The target is a DUF1257 domain-containing protein from Acidobacteriota: MSKFEELRTVLADERFLVEALRELGYSPEVSNEGMSLYGYLGDERPEKAHIVIRRRQLDSASNDIGFARDEGGVYRALISEYDRGIGFNDAWLGRVAQTYKERQTMTVAKSKGYRFLGRQVVETPAGKKVQLRFAVR

The starting design, a 70-residue minibinder, is the first lead: EKEKELTLIFEPSTKSGKGEFKLKIEIKYGDFKAIISHEFSLEKLLKVIDKLVEAETEEDFNEVIAELKQ

Co-folded model of the target and the binder:
């Protein structure tokens, strides 16, 4: 049975985290009260999270992936040793965080009336390099 | 009537989920051009953008850049 590891993040806004996960192709479940994570065999685990990517959206032997917020409202990622080994690691969390920040920046820019000029993405071995261009007065 | 052009360049990083991440801000305003490279929290990034939007002179932009290097 694979052990869940807790990985700290600085992500605090549920909306942008959920939007980031959806943009990356996941359909997370959300609950303010928390939900149990489930293991590879369908077993209910003691770990709970407020945002869960159910294992059927992952690899055939995956466990659920969770994001649990603390008292300060900041999320920790709950990712099994198995899932970290197949790619749900620090680099993957980096892609989630980058997408989160891109969407937050875009939302704030639009609310402030900045004129969006374009977005450019270059894939690199280390991840996406993303450029957001704005015109402001 | 001139506009400022701000380009936010999000660099690839394995550290983005752990806090600050490195980002370049390219600024173009008239003949003024600058590139700032810095590690930002999300909150710090938004505050810096607000200051860059309000800046009107090369001195204003240079003050923002100097503040980041502390």
């Amino acid at each position: 049975m694979s052990k869940f590891e807790e990985l700290r993040t600085v992500l605090a806004d549920e909306r942008f985290l959920v939007e980031a996960l959806r943009e990356l192709g996941y359909s997370p479940e959300v609950s303010n009260e928390g939900m149990s994570l489930y293991g590879y065999l369908g077993d209910e685990r003691p770990e709970k999270a407020h945002i869960v990517i159910r294992r059927r959206q992952l690899d055939s032997a995956s466990n659920d992936i969770g994001f649990a917020r603390d008292e300060g409202g900041v999320y920790r990622a709950l990712i099994s040793e198995y899932d970290r080994g197949i790619g749900f690691n620090d680099a993957w969390l980096g892609r989630v965080a980058q997408t989160y920040k891109e969407r937050q920046t875009m939302t704030v820019a639009k609310s402030k009336g900045y004129r969006f000029l374009g977005r450019q993405v270059v894939e690199t071995p280390a991840g996406k390099k993303v450029q957001l261009r704005f015109a402001v007065r | 009537e001139k506009e400022k052009e701000l380009t936010l360049i999000f660099e690839p990083s394995t550290k983005s989920g752990k806090g600050e991440f490195k980002l370049k801000i390219e600024i173009k305003y008239g003949d003024f051009k600058a590139i700032i490279s810095h590690e930002f929290s999300l909150e710090k990034l938004l505050k810096v953008i607000d200051k860059l939007v309000e800046a009107e002179t090369e001195e204003d932009f240079n003050e923002v850049i100097a503040e980041l290097k502390q």

The binder's first strand pairs with the target strand running from V130 to V136, while its first helix lies against target K101, Q104, V108, K112 and Y114. All structures here are computed models, and the binding outcomes are predictions drawn from them, not measurements.

## Candidate 1

Problem: Binder loop residue E1 has no steady contact, and helix residue L42 rests on target K101 and Q104. Determine whether binding rises after E1Q and L42G.

Solution: Yes, it is predicted to rise, and both swaps enter the current lead. The G42 backbone hydrogen-bonds to target K101. Removing the side chain may let the helix settle closer, though neither swap is tested alone.

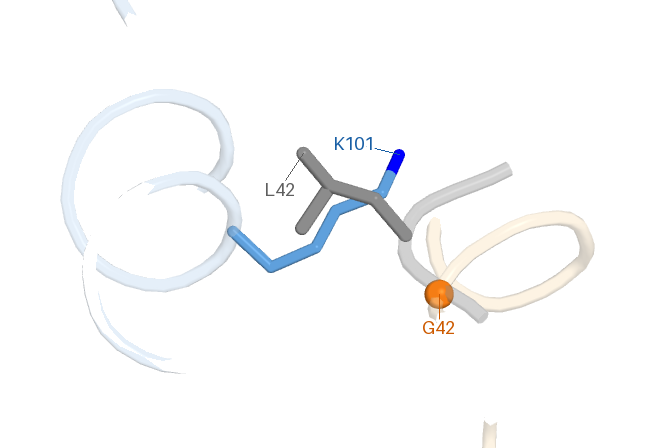
L42G beside target K101, with the old binder laid onto the new pose, the old side chain gray, the new orange and the target blue. These views use one predicted model apiece and draw its polar contacts as dashes; some don't hold up in repeat predictions, and the text doesn't count them.

## Candidate 2

Problem: Binder L6 pairs with the backbone of target F134, F10 nestles among target Q98, K101, E102 and L132, and loop residue K18 grazes target D90. Would L6M, F10M and K18D hurt binding?

Solution: Yes, they are predicted to hurt badly, and the current lead stays. M6 adds contact with target Y114 and V136, while M10 stops packing against target Q98. Both keep their backbone bonds, so the contacts hardly explain so large a drop.

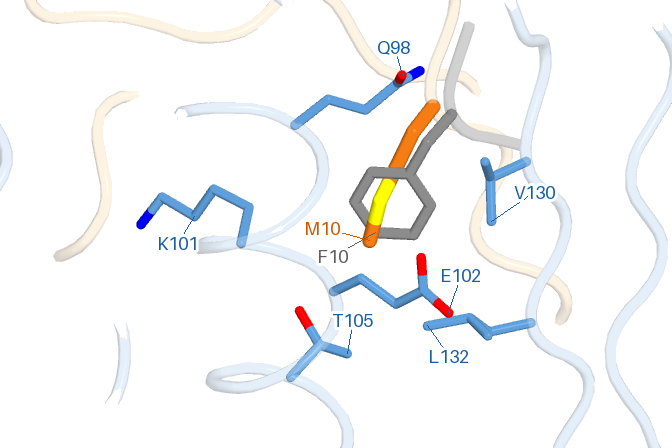
F10M among target Q98, K101, E102, T105, V130 and L132.

## Candidate 3

Problem: Binder E5, on the first strand, brushes target R133 and F134. F21, on the second, lies against target A97, Q98 and K101. Would E5Y with F21S make a stronger or a weaker candidate?

Solution: Much weaker, the prediction suggests. Y5 reaches target L117 and A135, but S21 keeps only target Q98. A small polar serine probably covers the target helix too poorly.

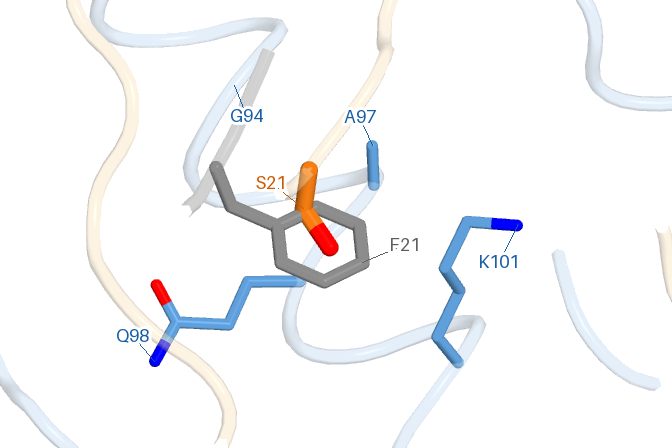
F21S facing target G94, A97, Q98 and K101.

## Candidate 4

Problem: Binder Q1 has no steady partner, loop residue E11 leans on target K129, and helix residue E43 skims target K101. Were the binder to carry Q1E, E11G and E43D, how would it fare against the current lead?

Solution: It is expected to fare worse. E1 and D43 change little, while G11 only grazes target Q98, K128 and K129. Glycine may loosen the loop, and it removes a negative charge near two target lysines.

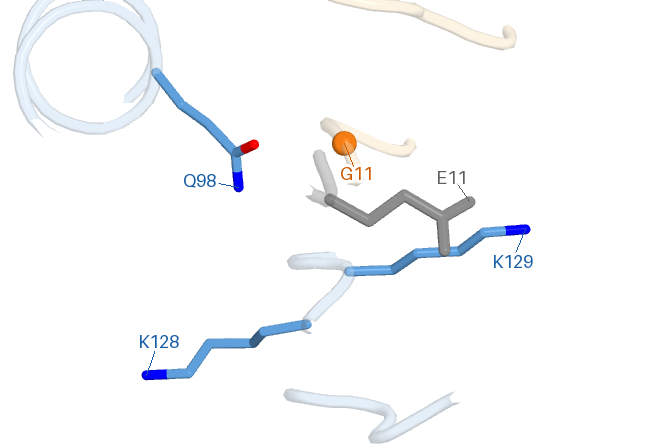
E11G near target Q98, K128 and K129.

## Candidate 5

Problem: Binder L6 bonds backbone to backbone with target F134, and K18 lightly touches target D90. Is binding better after L6Y and K18R, or not?

Solution: It is not; predicted binding is worse. Y6 keeps the pairing and meets target V136, while R18 lies against target R8. Repulsion between the arginines may contribute, as may tyrosine's bulk.

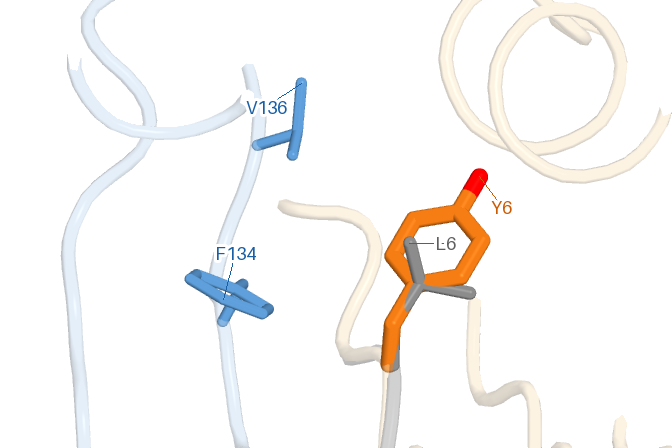
L6Y beside target F134 and V136.

## Candidate 6

Problem: On the binder's first strand, K4 pairs with target V136 and I9 rests on target K129 and Q131. Helix residue I49 skims target T105 and Y114. Assess whether K4H, I9V and I49P damage binding.

Solution: They do; modelled binding suffers greatly. H4 and V9 keep their partners, and P49 sits against target Y114. The cost may be internal, since proline lacks the backbone NH that helical hydrogen bonding needs.

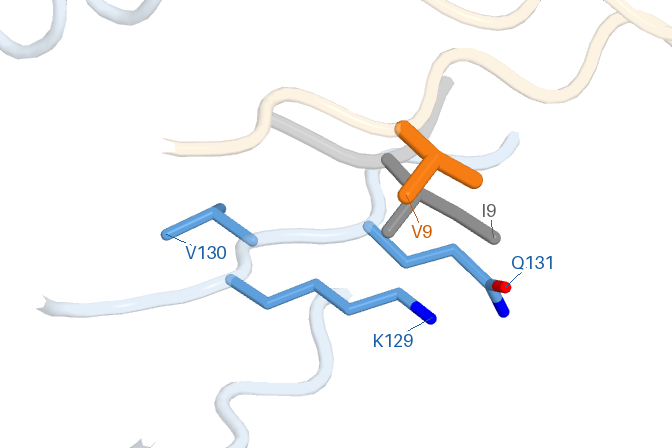
I9V alongside target K129, V130 and Q131.

## Candidate 7

Problem: Binder L6 pairs with target F134, and I9 contacts target K129 and Q131. Determine whether binding rises after L6Q and I9M.

Solution: No, it is predicted to fall sharply. The complex cannot be modelled reliably, leaving no contacts to interpret. Polar glutamine may be ill suited beside the target's hydrophobic F134 and V136.

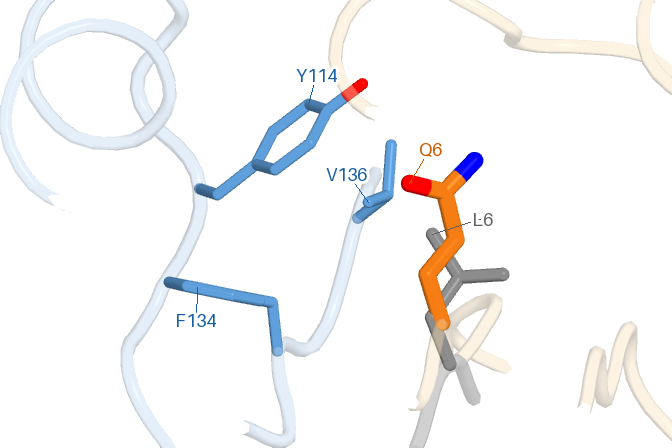
L6Q with target Y114, F134 and V136.

## Candidate 8

Problem: Binder I9 lies on target K129 and Q131, and I49 brushes target T105 and Y114. F10 touches target Q98, K101, E102 and L132 and pairs with the backbone of target V130. Would I9T, F10P and I49L hurt binding?

Solution: No, they are actually predicted to help, and all three join the current lead. The binder shifts: P10 rests on target K101 and E102 without the V130 pairing, while T9 and L49 touch the target only lightly. Binder L6 now packs against target Y114, and L8 against target T105 and F134. Better seating of these leucines may outweigh the lost contacts, though no single swap can be credited.

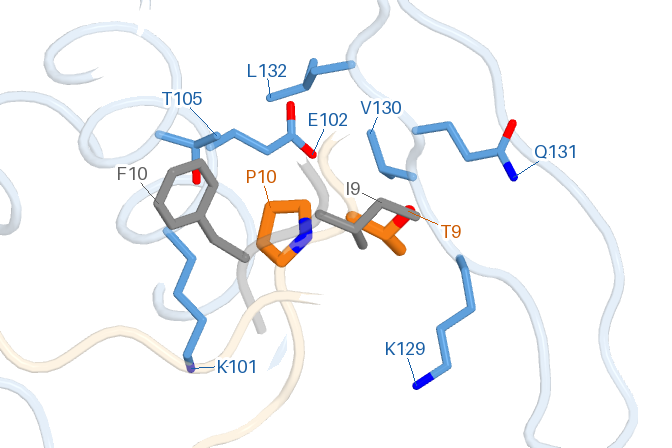
F10P and I9T with target K101, E102, T105, K129, V130, Q131 and L132, the old binder laid onto the new pose.

## Candidate 9

Problem: Binder loop residue E3 forms salt bridges with target R115 and R137, and helix residue V53 sits on target Y114 and V136. Would E3K with V53P make a stronger or a weaker candidate?

Solution: Weaker, by prediction. K3 has no lasting contact, and P53 lies on target V136 and R137. Reversing the charge forfeits the salt bridges, and proline may also strain the helix.

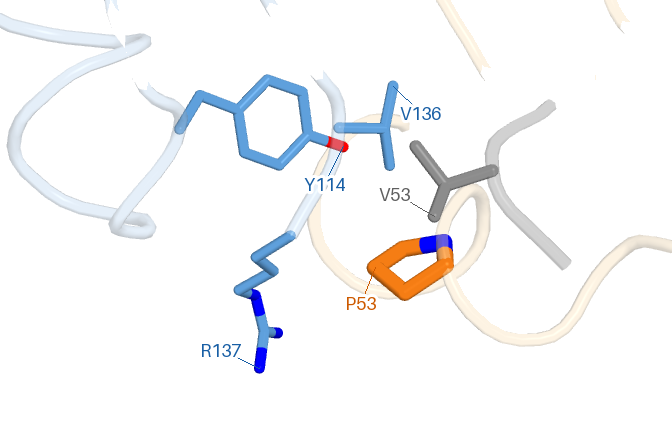
V53P near target Y114, V136 and R137.

## Candidate 10

Problem: Binder loop residue G17 grazes target V10, A12 and V74, while helix residues L45 and L46 meet target V108 and K112, respectively. With G17N, L45H and L46V, how would the binder fare against the current lead?

Solution: Far worse, the prediction says. N17 and H45 have no steady contact, though V46 touches target V108 and K112. Histidine is probably too polar to replace leucine against V108, and valine favors helices less than leucine does.

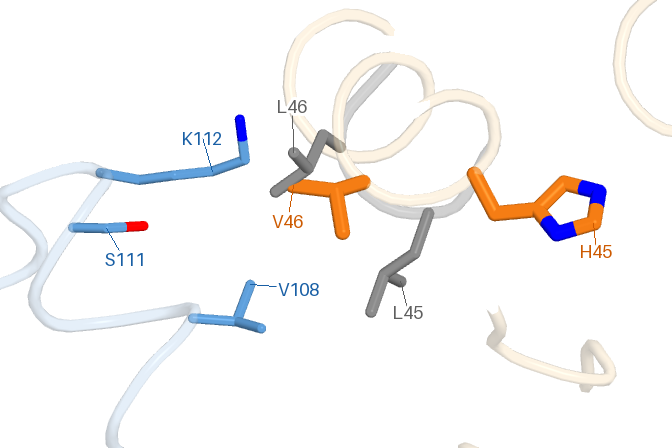
L46V and L45H opposite target V108, S111 and K112.

## Candidate 11

Problem: Binder K18 now rests on target D13, while L46 lies along target K112 and D50 forms a salt bridge with it. Is binding better after K18L, L46M and D50E, or not?

Solution: No, computed binding is worse. M46 and E50 preserve the K112 contacts, but L18 merely brushes target A12. Losing a positive charge beside the target's acidic D13 is a plausible cost.

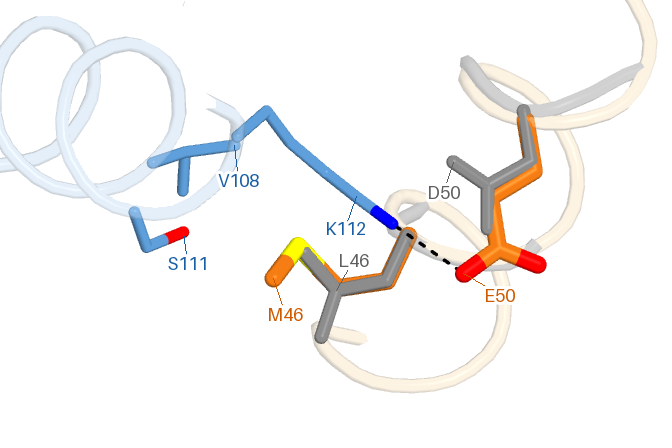
L46M and D50E beside target V108, S111 and K112.

## Candidate 12

Problem: In the binder loop, P12 skims target K101 and K129, and E20 makes a backbone hydrogen bond with target Q104. Helix residue L45 covers target V108. Assess whether P12K, E20Q and L45M damage binding.

Solution: They do; predicted binding suffers severely. No dependable pose emerges, so contacts offer no explanation. The first two swaps make the loop more positive, which may be unwelcome near the target's lysines.

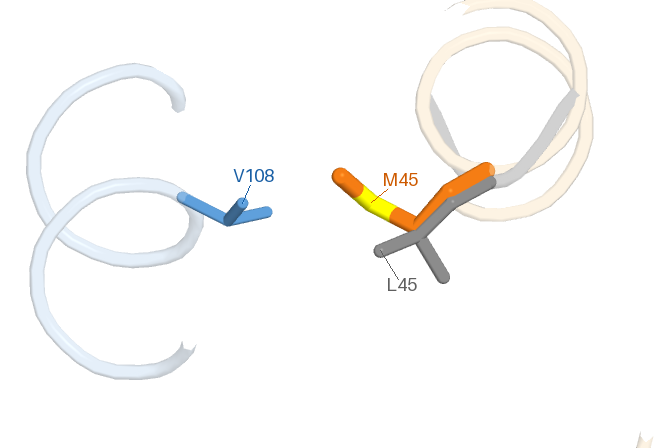
L45M by target V108, with the variant laid onto the earlier design's pose.

## Candidate 13

Problem: Binder loop residue S16 sits on target V10 and V74, second-strand L23 grazes target T105, and L46 contacts target K112. Determine whether binding rises after S16R, L23D and L46M.

Solution: No, it is predicted to fall. R16 moves to target L7 and the backbone of target R8, D23 forms a salt bridge with target K101, and M46 adds a backbone hydrogen bond to target K112. These gains may not repay pulling the loop from its patch or putting a charge at a hydrophobic strand position.

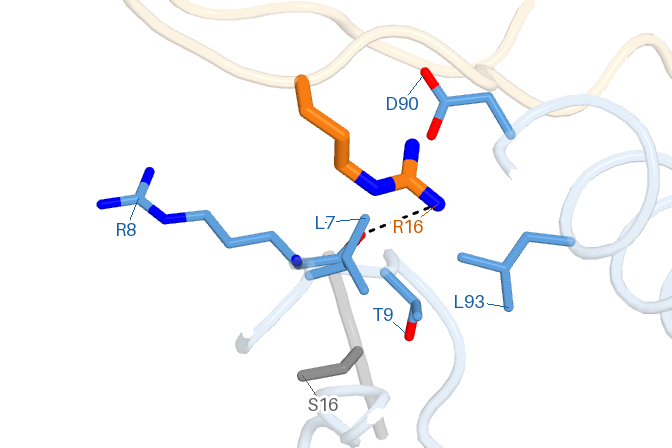
S16R with target L7, R8, T9, D90 and L93, the old binder laid onto the new pose.

## Candidate 14

Problem: Binder T9 lightly touches target K129, V130 and Q131, and loop residue K15 brushes target V10. Would T9M and K15I hurt binding?

Solution: Yes, they are predicted to hurt. M9 packs against target K129 and Q131, as isoleucine does in the earlier lead, and I15 has no steady partner. The contacts do not clearly explain the decline.

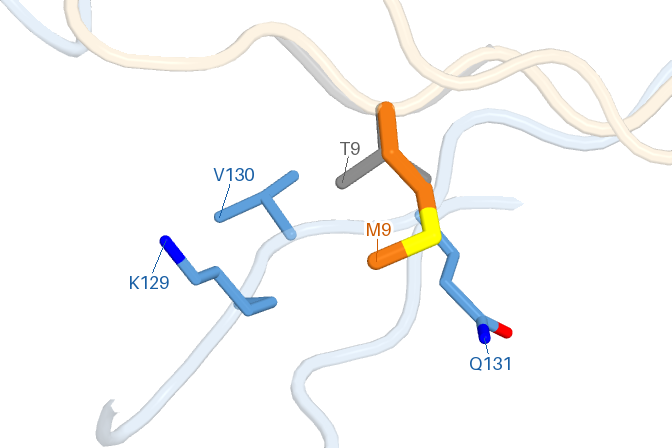
T9M alongside target K129, V130 and Q131.

## Candidate 15

Problem: Binder E20 has a backbone hydrogen bond with target Q104, and F21 now lies on target Q104 and V108. Would E20D with F21L make a stronger or a weaker candidate?

Solution: Stronger, by prediction, and both swaps enter the current lead. D20 keeps the hydrogen bond, while L21 fits against target K101, Q104 and T105. Leucine may suit this helix face better than a rigid ring while supplying the hydrophobic cover serine lacks, though D20 could also contribute.

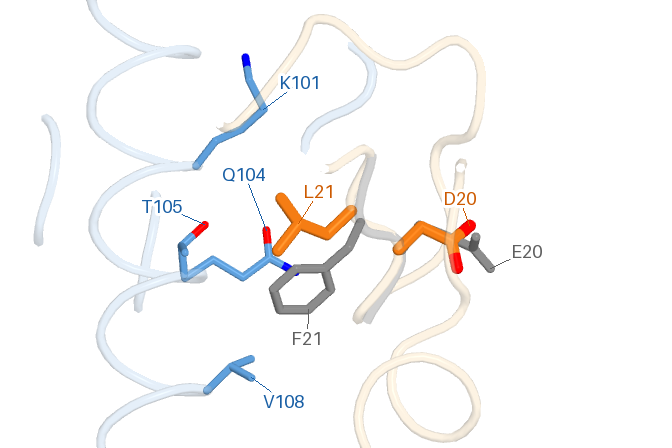
F21L and E20D facing target K101, Q104, T105 and V108.

## Candidate 16

Problem: In the binder loop, P12 grazes target K101 and K129, and the G19 backbone hydrogen-bonds to target Q104. Is binding better after P12Y and G19N, or not?

Solution: It is not; modelled binding is worse. Y12 only skims target K101, and N19 loses the hydrogen bond. Binder S16 leaves target V74, and L21 leaves target K101 and T105. Proline and glycine probably help set a loop shape that positions these neighbors.

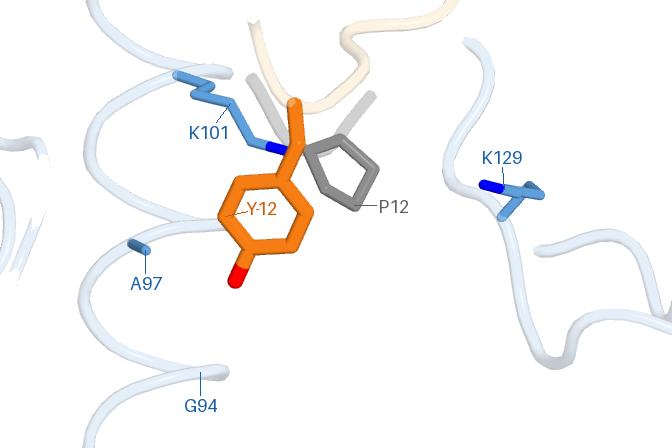
P12Y near target G94, A97, K101 and K129.

## The final design

Candidate 15 is the best overall, carrying E1Q, I9T, F10P, E20D, F21L, L42G and I49L, and it is predicted to bind far better than the start, with a confidently modelled interface: QKEKELTLTPEPSTKSGKGDLKLKIEIKYGDFKAIISHEFSGEKLLKVLDKLVEAETEEDFNEVIAELKQ

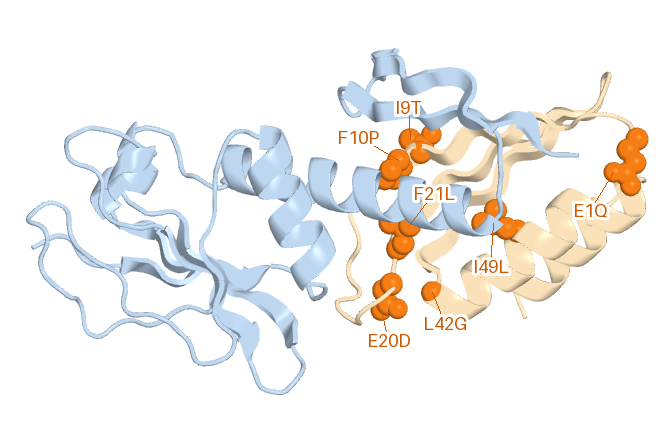
The final complex, with the target pale blue, the binder pale orange and side chains that differ from the start as orange spheres.

## What the target wants

The predictions favor a binder strand whose K4, L6 and L8 pair with the backbone of target V136, F134 and L132, with the two leucines covering target Y114, V136, T105 and F134. Along the target helix, they favor moderately sized nonpolar side chains: binder P10 on K101 and E102, L21 on K101, Q104 and T105, L45 on V108, and L46 on K112. Binder V53 adds cover over target Y114 and V136.

Acidic binder residues at 3 and 50 suit target R115 and K112. In the binder loop, the favored arrangement has small S16 on target V10 and V74, K18 by target D13, and G19 and D20 making backbone hydrogen bonds with target Q104.

The predictions disfavor candidates with proline in the binder helix, lysine at 3, polar replacements at 21, 23 or 45, or substitutes for L6, P12, K18, G19 or L46. Extra contacts alone do not ensure better predicted binding, and because every candidate combines swaps, each preference remains an inference.